The target was a protein adenylyltransferase from Methanobrevibacter, possibly a single domain of it, with this sequence: MSSNSNEILKYVLSNENQDLSIRNIAHQLNKDYKNIYNLIKKLSKENIIKIEKIGNSNIIKPLKNPNPYFFQAEYSRREDILKNSKIKNIFNLLSKFYFPRIVLLFGSYGKNIYNKHSDIDLMIISEEKYHENIDRKIKILPYDIHPVFLDFEEFKQSATKKEFNVVNEAIKQNIILNGIEDYYQLIKNIDK

The site was a stretch of strand flanked by helices and loops, where hydrophobic side chains lay among many acidic ones and a few lysines. The binder was a nanobody, numbered here sequentially along its chain, and it started as: QVQLQESGGGLVQAGGSLRLSCTYSGQISDVLAFGWFRQAPGKERETVATIKRKSGFTQYADAVKGRFTISRDNAKDTVYLEMNSLKPEDTAVYYCASGLGGYNPRYYDNWGQGTQVTVSS

Folding the sequences together gives this model.
């Protein structure tokens, strides 16, 4: 995947809560409109994004099926937030576990509107038997961390509800700290 | 929808004990957790203790750990908060809530009316 295609996907994934046009993307990335248009058409042809007509506008939506393009973009998004020392320390702590898990950073950090006083909201998805140990380790850190623990079935149950809930918020606006590929497998059946 | 009703609040001397009860009814199949929260005058609502509905996994605020115990009696459709070694700083309105779980009150979408707990010095 080209550097420019990765940058487009990175931006689209960071802004799913709003309607994005090709003009928006080109403007925000400070790139030539024609080059962005061509890359968007290529990504659409490769089934990475879709172009959806809403009123008079053509809106870019990520398809989010498991695909290396999305995984690479998600790794790039994670690299950006790991520049924050608090998040880096959390990531390093959680990376010492050896069992399957998905860790989503959401809330103000997932929306990229945090400040130095912001709570750190984590959604931790793993087998229930690991939750207490993770909670104990997180509590050692001197940060205002608010974990919510789910097993995989609880996550799916909440994600499929039509009513607003925190899981649906986290799906729309997150940064994936652990389990990027597993997360994409988990959500692919929810959106269908 | 889930309905929640707290009871058991009151006035108690420092060092004393109190048990709060929260009876629940309605559609609990979508409820993942119950929790006790409290709000003192001029302060934000804060988490006291939580319990996952199916697993029984519990979480406690640091300020109450070792003194308070959350539990659930499925036969009585009731969540309890046993409060021991009470301190004046525990004075607050205590709320029962149901929702997703975790430490943040915003993860909970149904709330009881609250019950006052006052701890005198």
């Amino acid at each position: 995947m080209s550097s420019n295609s990765n940058e487009i996907l990175k931006y689209v994934l960071s802004n799913e809560n709003q309607d994005l046009s090709i003009r928006n993307i080109a403007h925000q990335l400070n790139k030539d409109y024609k080059n962005i248009y061509n890359l968007i058409k290529k990504l659409s042809k490769e089934n990475i994004i879709k172009i959806e007509k809403i009123g008079n506008s053509n809106i870019i939506k990520p398809l989010k099926n498991p695909n290396p393009y999305f995984f690479q973009a998600e790794y790039s998004r994670r690299e950006d937030i790991l520049k924050n020392s608090k998040i880096k320390n959390i990531f390093n702590l959680l990376s010492k576990f050896y069992f399957p898990r998905i860790v989503l950073l959401f809330g103000s950090y997932g929306k990229n509107i945090y400040n130095k006083h912001s709570d750190i909201d984590l959604m931790i998805i793993s087998e229930e038997k690991y939750h207490e140990n993770i909670d104990r380790k997180i509590k050692i850190l001197p940060y205002d961390i608010h974990p919510v623990f789910l097993d995989f079935e609880e996550f799916k149950q909440s994600a499929t509800k039509k009513e607003f809930n925190v899981v649906n918020e986290a799906i729309k606006q997150n940064i994936i700290l652990n389990g990027i590929e597993d997360y994409y497998q988990l959500i692919k059946n929810i959106d269908k | 929808q889930v309905q929640l009703q707290e009871s058991g609040g009151g006035l108690v001397q420092a060092g004393g004990s109190l048990r709060l009860s929260c009876t629940y009814s309605g559609q609990i199949s979508d409820v993942l957790a119950f929790g006790w929260f409290r709000q003192a005058p001029g302060k934000e609502r804060e988490t006291v203790a939580t319990i996952k509905r199916k697993s029984g996994f519990t979480q406690y605020a640091d300020a109450v750990k070792g003194r308070f115990t959350i539990s659930r009696d499925n036969a009585k459709d009731t969540v309890y908060l046993e409060m021991n070694s009470l301190k004046p700083e525990d004075t607050a309105v205590y709320y029962c809530a149901s929702g997703l779980g975790g430490y943040n009150p915003r993860y909970y979408d149904n709330w009881g009316q609250g019950t006052q707990v006052t701890v005198s010095s």

All structures and binding effects described here were predicted by computation, and none was measured in a laboratory. Each round mutated the best design so far, called the reference, and was judged against it.

In round 1, the binder with leucine 32 to isoleucine, in CDR1, was predicted to outbind the starting design. Leucine had rested against the target's Glu154, and isoleucine kept that contact while also reaching Leu150. Its branched shape probably fitted this hydrophobic spot better. The variant became the reference.

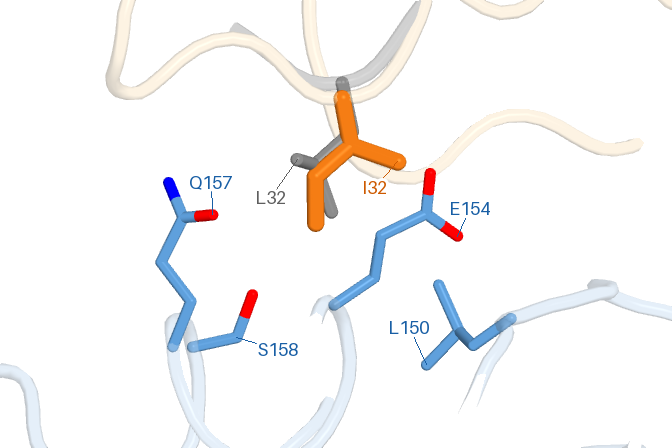
Leucine 32 to isoleucine beside the target's Leu150 and Glu154, with the old side chain gray, the new one orange and target residues blue. Dashes in these pictures mark polar contacts in a single prediction; only those that persist from model to model count as bonds in the text.

Round 2 combined isoleucine 32 to lysine with leucine 100 to lysine, in CDR3, and the pair sharply decreased predicted affinity. Ile32 had lain against the target's Leu150 and Glu154, and Leu100 against Val166 and Val167. The variant could not be placed reliably on the target. Burying charges against hydrophobic surfaces was a likely cause, though neither mutation was tested alone.

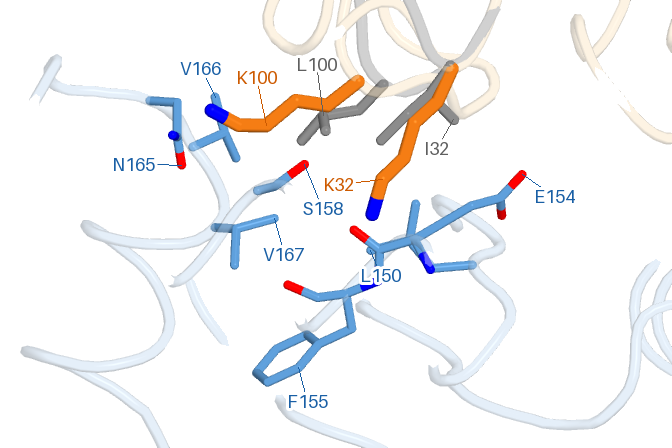
Isoleucine 32 to lysine and leucine 100 to lysine, laid onto the earlier pose, near the target's Leu150, Glu154, Val166 and Val167.

Carrying asparagine 104 to lysine in round 3, the binder was about unchanged in predicted binding. This CDR3 position stayed against the target's His146 but traded a hydrogen bond to it for salt bridges with Asp119 and Asp121. Gain and loss may have cancelled, and the mutation was not kept.

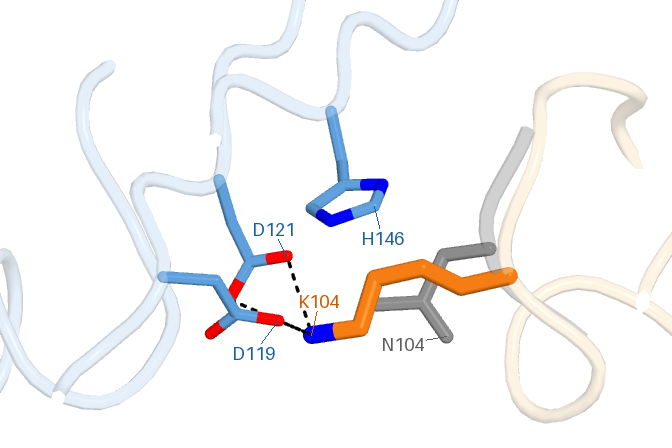
Asparagine 104 to lysine with the target's Asp119, Asp121 and His146.

After aspartate 109 to lysine in round 4, the binder showed predicted parity with the reference. The CDR3 aspartate had no lasting contact, whereas lysine formed a salt bridge with the target's Glu163. Elsewhere, the binder's Asp30, Gln59 and Tyr103 gained contacts with the target's Lys161, Phe149 and His146, respectively. These additions brought no clear benefit, for reasons the contacts did not reveal.

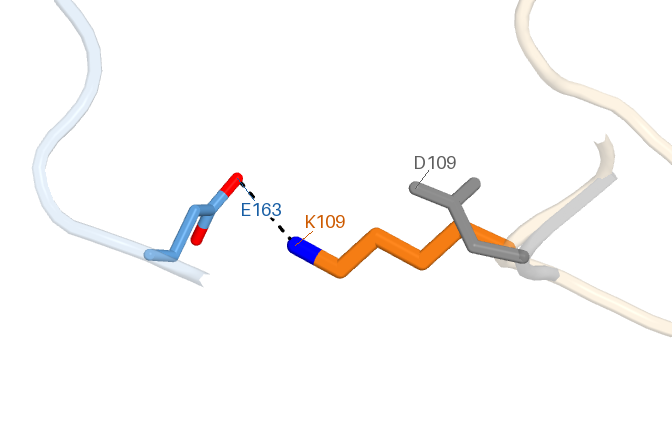
Aspartate 109 to lysine with the target's Glu163.

In round 5, tyrosine 103 to tryptophan, in CDR3, reduced predicted binding. Tyrosine had hydrogen-bonded to the target's Lys139 and leaned on both Lys139 and Pro147, while tryptophan only grazed Pro147. The larger ring may have been unable to settle into the same space.

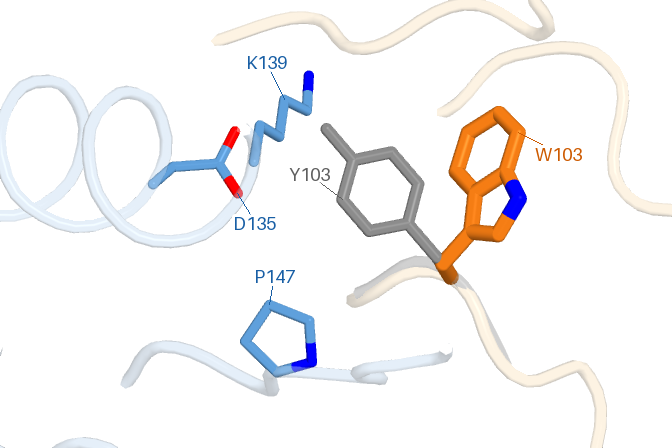
Tyrosine 103 to tryptophan near the target's Asp135, Lys139 and Pro147.

The round 6 binder, with serine 29 to asparagine in CDR1, roughly matched the reference in predicted affinity. Both small polar residues only brushed the target's Gln157, suggesting a position at the rim of the interface.

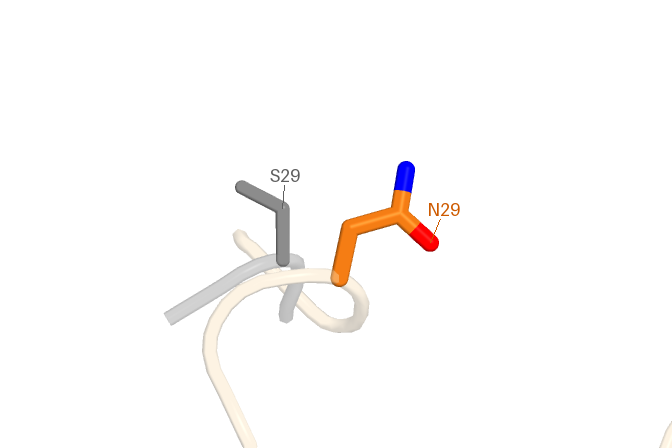
Serine 29 to asparagine, with no target residue close enough to draw.

Next door, in round 7, aspartate 30 to serine did not appreciably alter predicted affinity. Aspartate had skimmed the target's Gln157 and Lys161, and serine made a backbone hydrogen bond to Gln157. The negative charge appeared dispensable.

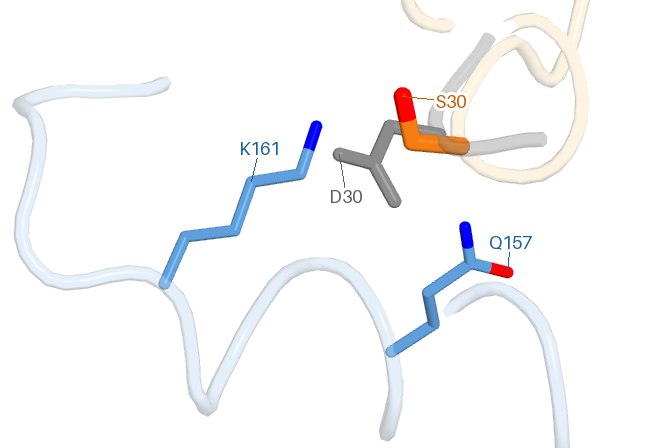
Aspartate 30 to serine near the target's Gln157 and Lys161.

Carrying both aspartate 30 to glutamate and arginine 106 to asparagine, the round 8 binder was essentially unchanged in predicted binding. Glu30 made a backbone hydrogen bond to the target's Gln157. In CDR3, Arg106 had formed salt bridges with the target's Asp121 and Glu169 while sitting near the like-charged Lys111, whereas asparagine merely grazed Val166. Relief of that repulsion, or the new bond at position 30, may have offset the lost bridges.

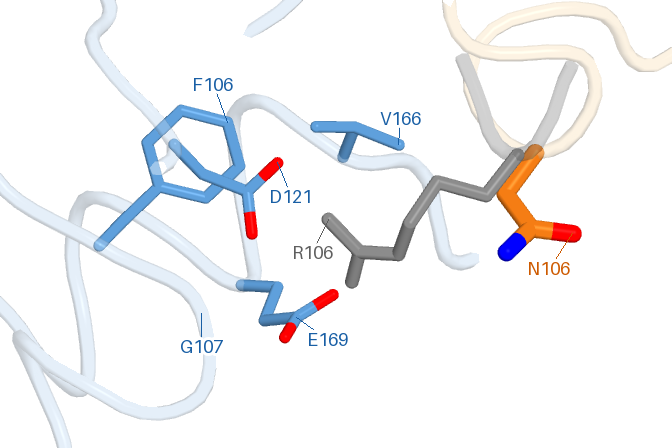
Arginine 106 to asparagine near the target's Asp121, Val166 and Glu169.

After serine 29 to glutamate in round 9, predicted affinity stayed level with the reference. Glutamate, like serine, hardly reached the target's Gln157. An unfavorable approach between the binder's framework Lys65 and the target's Lys139 disappeared, without evident benefit.

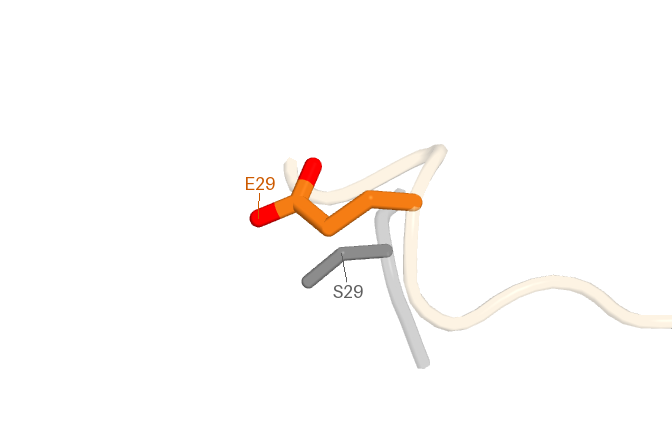
Serine 29 to glutamate, with no target residue near enough to show.

Round 10 paired aspartate 30 to tyrosine with arginine 106 to isoleucine, which greatly reduced predicted binding. Tyr30 only skimmed the target's Lys161, and Ile106 held no stable contact. The binder's Tyr103 gained packing against the target's His146, but its Tyr107 lost a hydrogen bond to that residue's backbone. Round 8 had tolerated losing the arginine's salt bridges, so the disturbance of Tyr107 was a plausible cause, though it could not be assigned to either mutation.

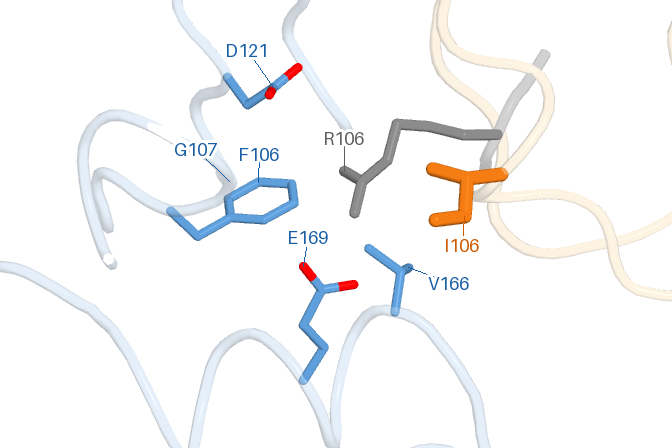
Arginine 106 to isoleucine near the target's Asp121, Val166 and Glu169.

In round 11, the binder with tyrosine 107 to phenylalanine was predicted to underperform the reference. This CDR3 tyrosine had nestled among the target's Phe106, His146, Val148 and Val166, hydrogen-bonding to Asp121 and the His146 backbone. Phenylalanine kept the hydrophobic packing but lost those bonds and the His146 contact. Since only the hydroxyl differed, that group probably anchored the ring to the pocket's polar side.

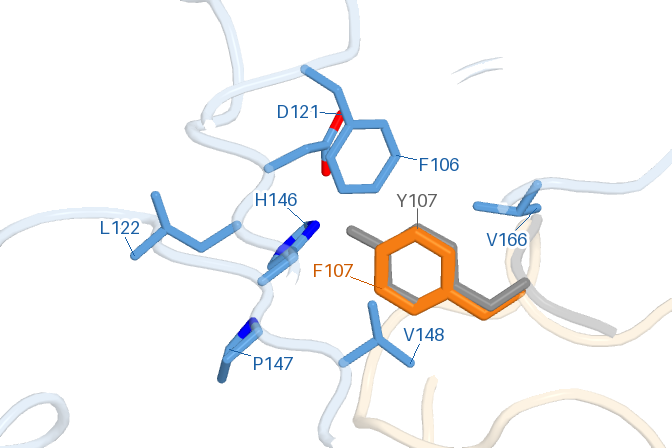
Tyrosine 107 to phenylalanine among the target's Phe106, Asp121, His146, Val148 and Val166.

In round 12, serine 29 to glycine left predicted affinity much as it was. The faint contact with the target's Gln157 persisted without a side chain, again suggesting that little depended on this position.

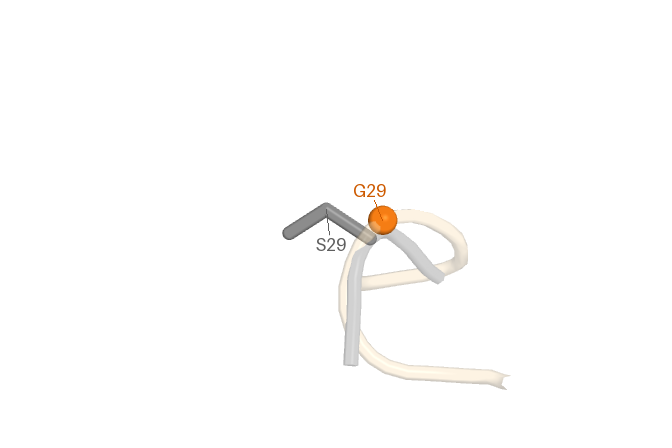
Serine 29 to glycine, with no target residue within drawing range.

Carrying leucine 100 to tyrosine and tyrosine 103 to methionine, the round 13 binder was improved in predicted binding. Tyr100 retained leucine's contacts with the target's Val166 and Val167 and extended to Asn165. Met103 gave up the contacts with Lys139 and Pro147 and found no lasting replacement. Broader coverage by the ring at position 100 was one possible explanation, but the mutations were never separated. Both passed into the new reference.

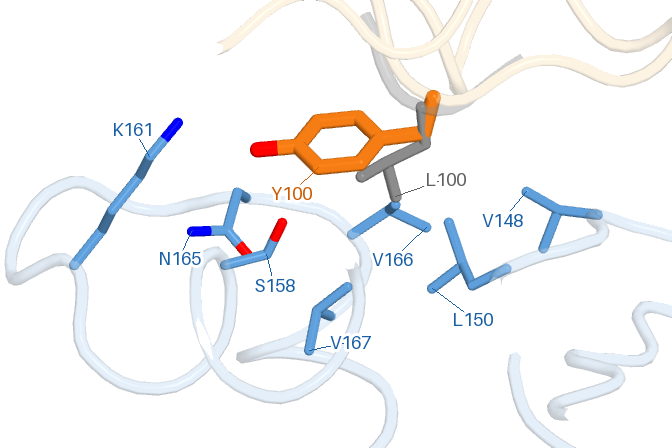
Leucine 100 to tyrosine near the target's Ser158, Asn165, Val166 and Val167.

After tyrosine 107 to leucine in round 14, the binder showed a large predicted loss in affinity. Leucine still met the target's Val148 and Val166 but lost Phe106, His146 and the hydrogen bonds, and the binder's Asn104 also left His146. The drop exceeded that seen with phenylalanine on the earlier reference, suggesting that the ring mattered as well as the hydroxyl.

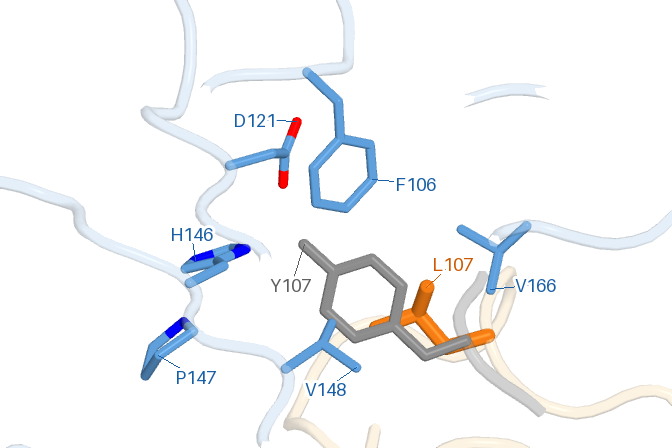
Tyrosine 107 to leucine among the target's Phe106, Asp121, His146, Val148 and Val166.

In round 15, aspartate 30 to glutamate, this time alone, did essentially nothing to predicted binding. Aspartate had rested against the target's Lys161, and the longer glutamate touched it only lightly, consistent with a tolerant edge position.

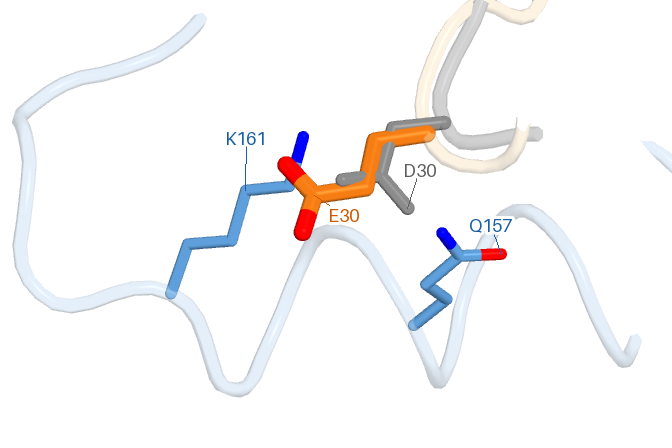
Aspartate 30 to glutamate near the target's Gln157 and Lys161.

Round 16 repeated asparagine 104 to lysine, and this binder was predicted to outbind the reference. Lysine again stayed against the target's His146 and formed salt bridges with Asp119 and Asp121, while the binder's Tyr100 gained contact with the target's Ser158. Unlike in round 3, the asparagine being replaced had no hydrogen bond to His146, so the bridges may have come at less cost. The mutation was carried forward.

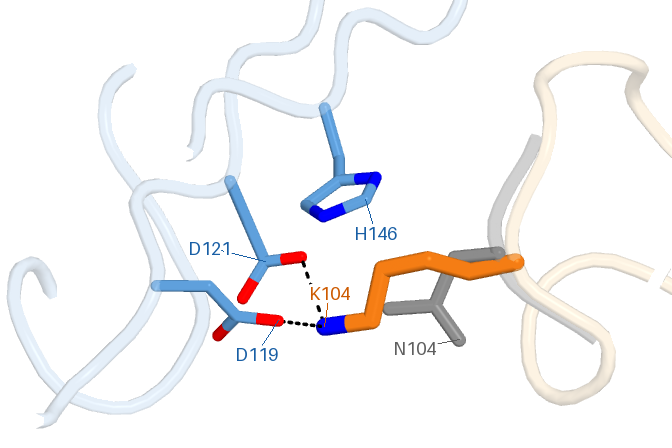
Asparagine 104 to lysine beside the target's Asp119, Asp121 and His146.

In round 17, serine 55 to isoleucine in CDR2, together with glycine 102 to serine in CDR3, strongly decreased predicted affinity. Ser55 had hydrogen-bonded to the target's Glu128, but isoleucine only lay against it. Gly102 had brushed the target's Pro147, and serine added faint contacts with His146 and Val148. The binder's Asp30, Lys54 and Tyr100 gained interactions, but Asp30 lost its bond to the target's Gln157, Arg106 its bridge to Asp121, and Tyr107 its bond to the His146 backbone. Lost polar pairing at position 55, a shifted CDR3, or both could have been responsible.

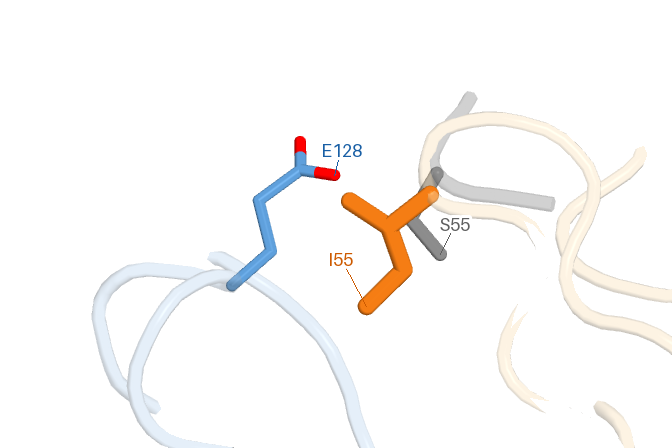
Serine 55 to isoleucine with the target's Glu128.

Carrying lysine 54 to arginine and serine 55 to aspartate, both in CDR2, the round 18 binder was impaired in predicted binding. Lys54 had formed salt bridges with the target's Asp151 and Glu154, and arginine kept Asp151 but exchanged Glu154 for Glu128. Asp55 placed a negative charge beside Glu128, where serine had hydrogen-bonded, and the binder's Gln59 lost its bond to the target's Asp135. Repulsion was a likely contributor, although neither mutation was isolated.

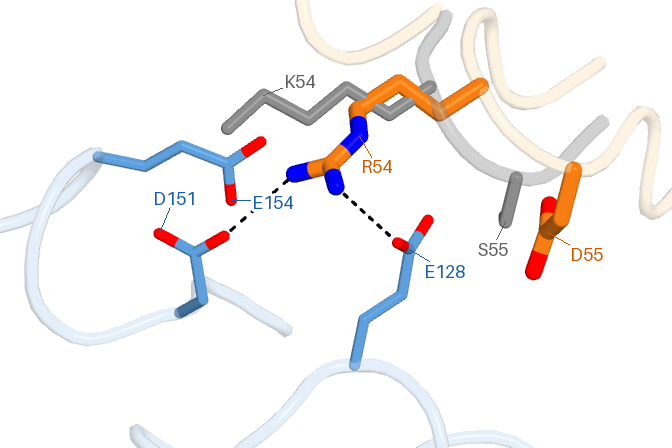
Lysine 54 to arginine and serine 55 to aspartate with the target's Glu128, Asp151 and Glu154.

The best design overall came from round 16 and carried leucine 32 to isoleucine, leucine 100 to tyrosine, tyrosine 103 to methionine and asparagine 104 to lysine. Its interface was modelled with confidence, and it was predicted to bind far better than the starting design. Its sequence was: QVQLQESGGGLVQAGGSLRLSCTYSGQISDVIAFGWFRQAPGKERETVATIKRKSGFTQYADAVKGRFTISRDNAKDTVYLEMNSLKPEDTAVYYCASGYGGMKPRYYDNWGQGTQVTVSS

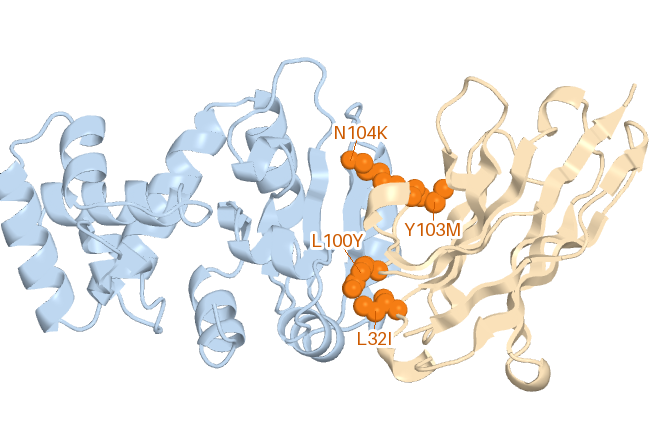
The final complex, with the target pale blue, the binder pale orange and the side chains that differ from the start as orange spheres.

Overall, the predictions favored an interface built around the binder's Tyr107, with its ring among the target's Phe106, Val148 and Val166 and its hydroxyl toward Asp121 and the His146 backbone. They also favored isoleucine at binder position 32, against the target's Leu150, and tyrosine at 100, over Asn165 to Val167, though that tyrosine was tested only alongside Met103. The target's acidic patches suited positive or small polar partners: Lys104 for Asp119 and Asp121 once positions 100 and 103 had changed, Lys54 for Asp151 and Glu154, and Ser55 for Glu128. Binder positions 29, 30 and 109 offered little gain with the residues tried.

The predictions disfavored phenylalanine or leucine at binder position 107 and tryptophan at 103. Paired mutations also warned, less conclusively, against lysines at 32 and 100, isoleucine or aspartate at 55, serine at 102, and tyrosine at 30 with isoleucine at 106. New salt bridges did not always help, and every variant that lost the hydrogen bond from binder position 107 to the target's His146 backbone was predicted to bind worse.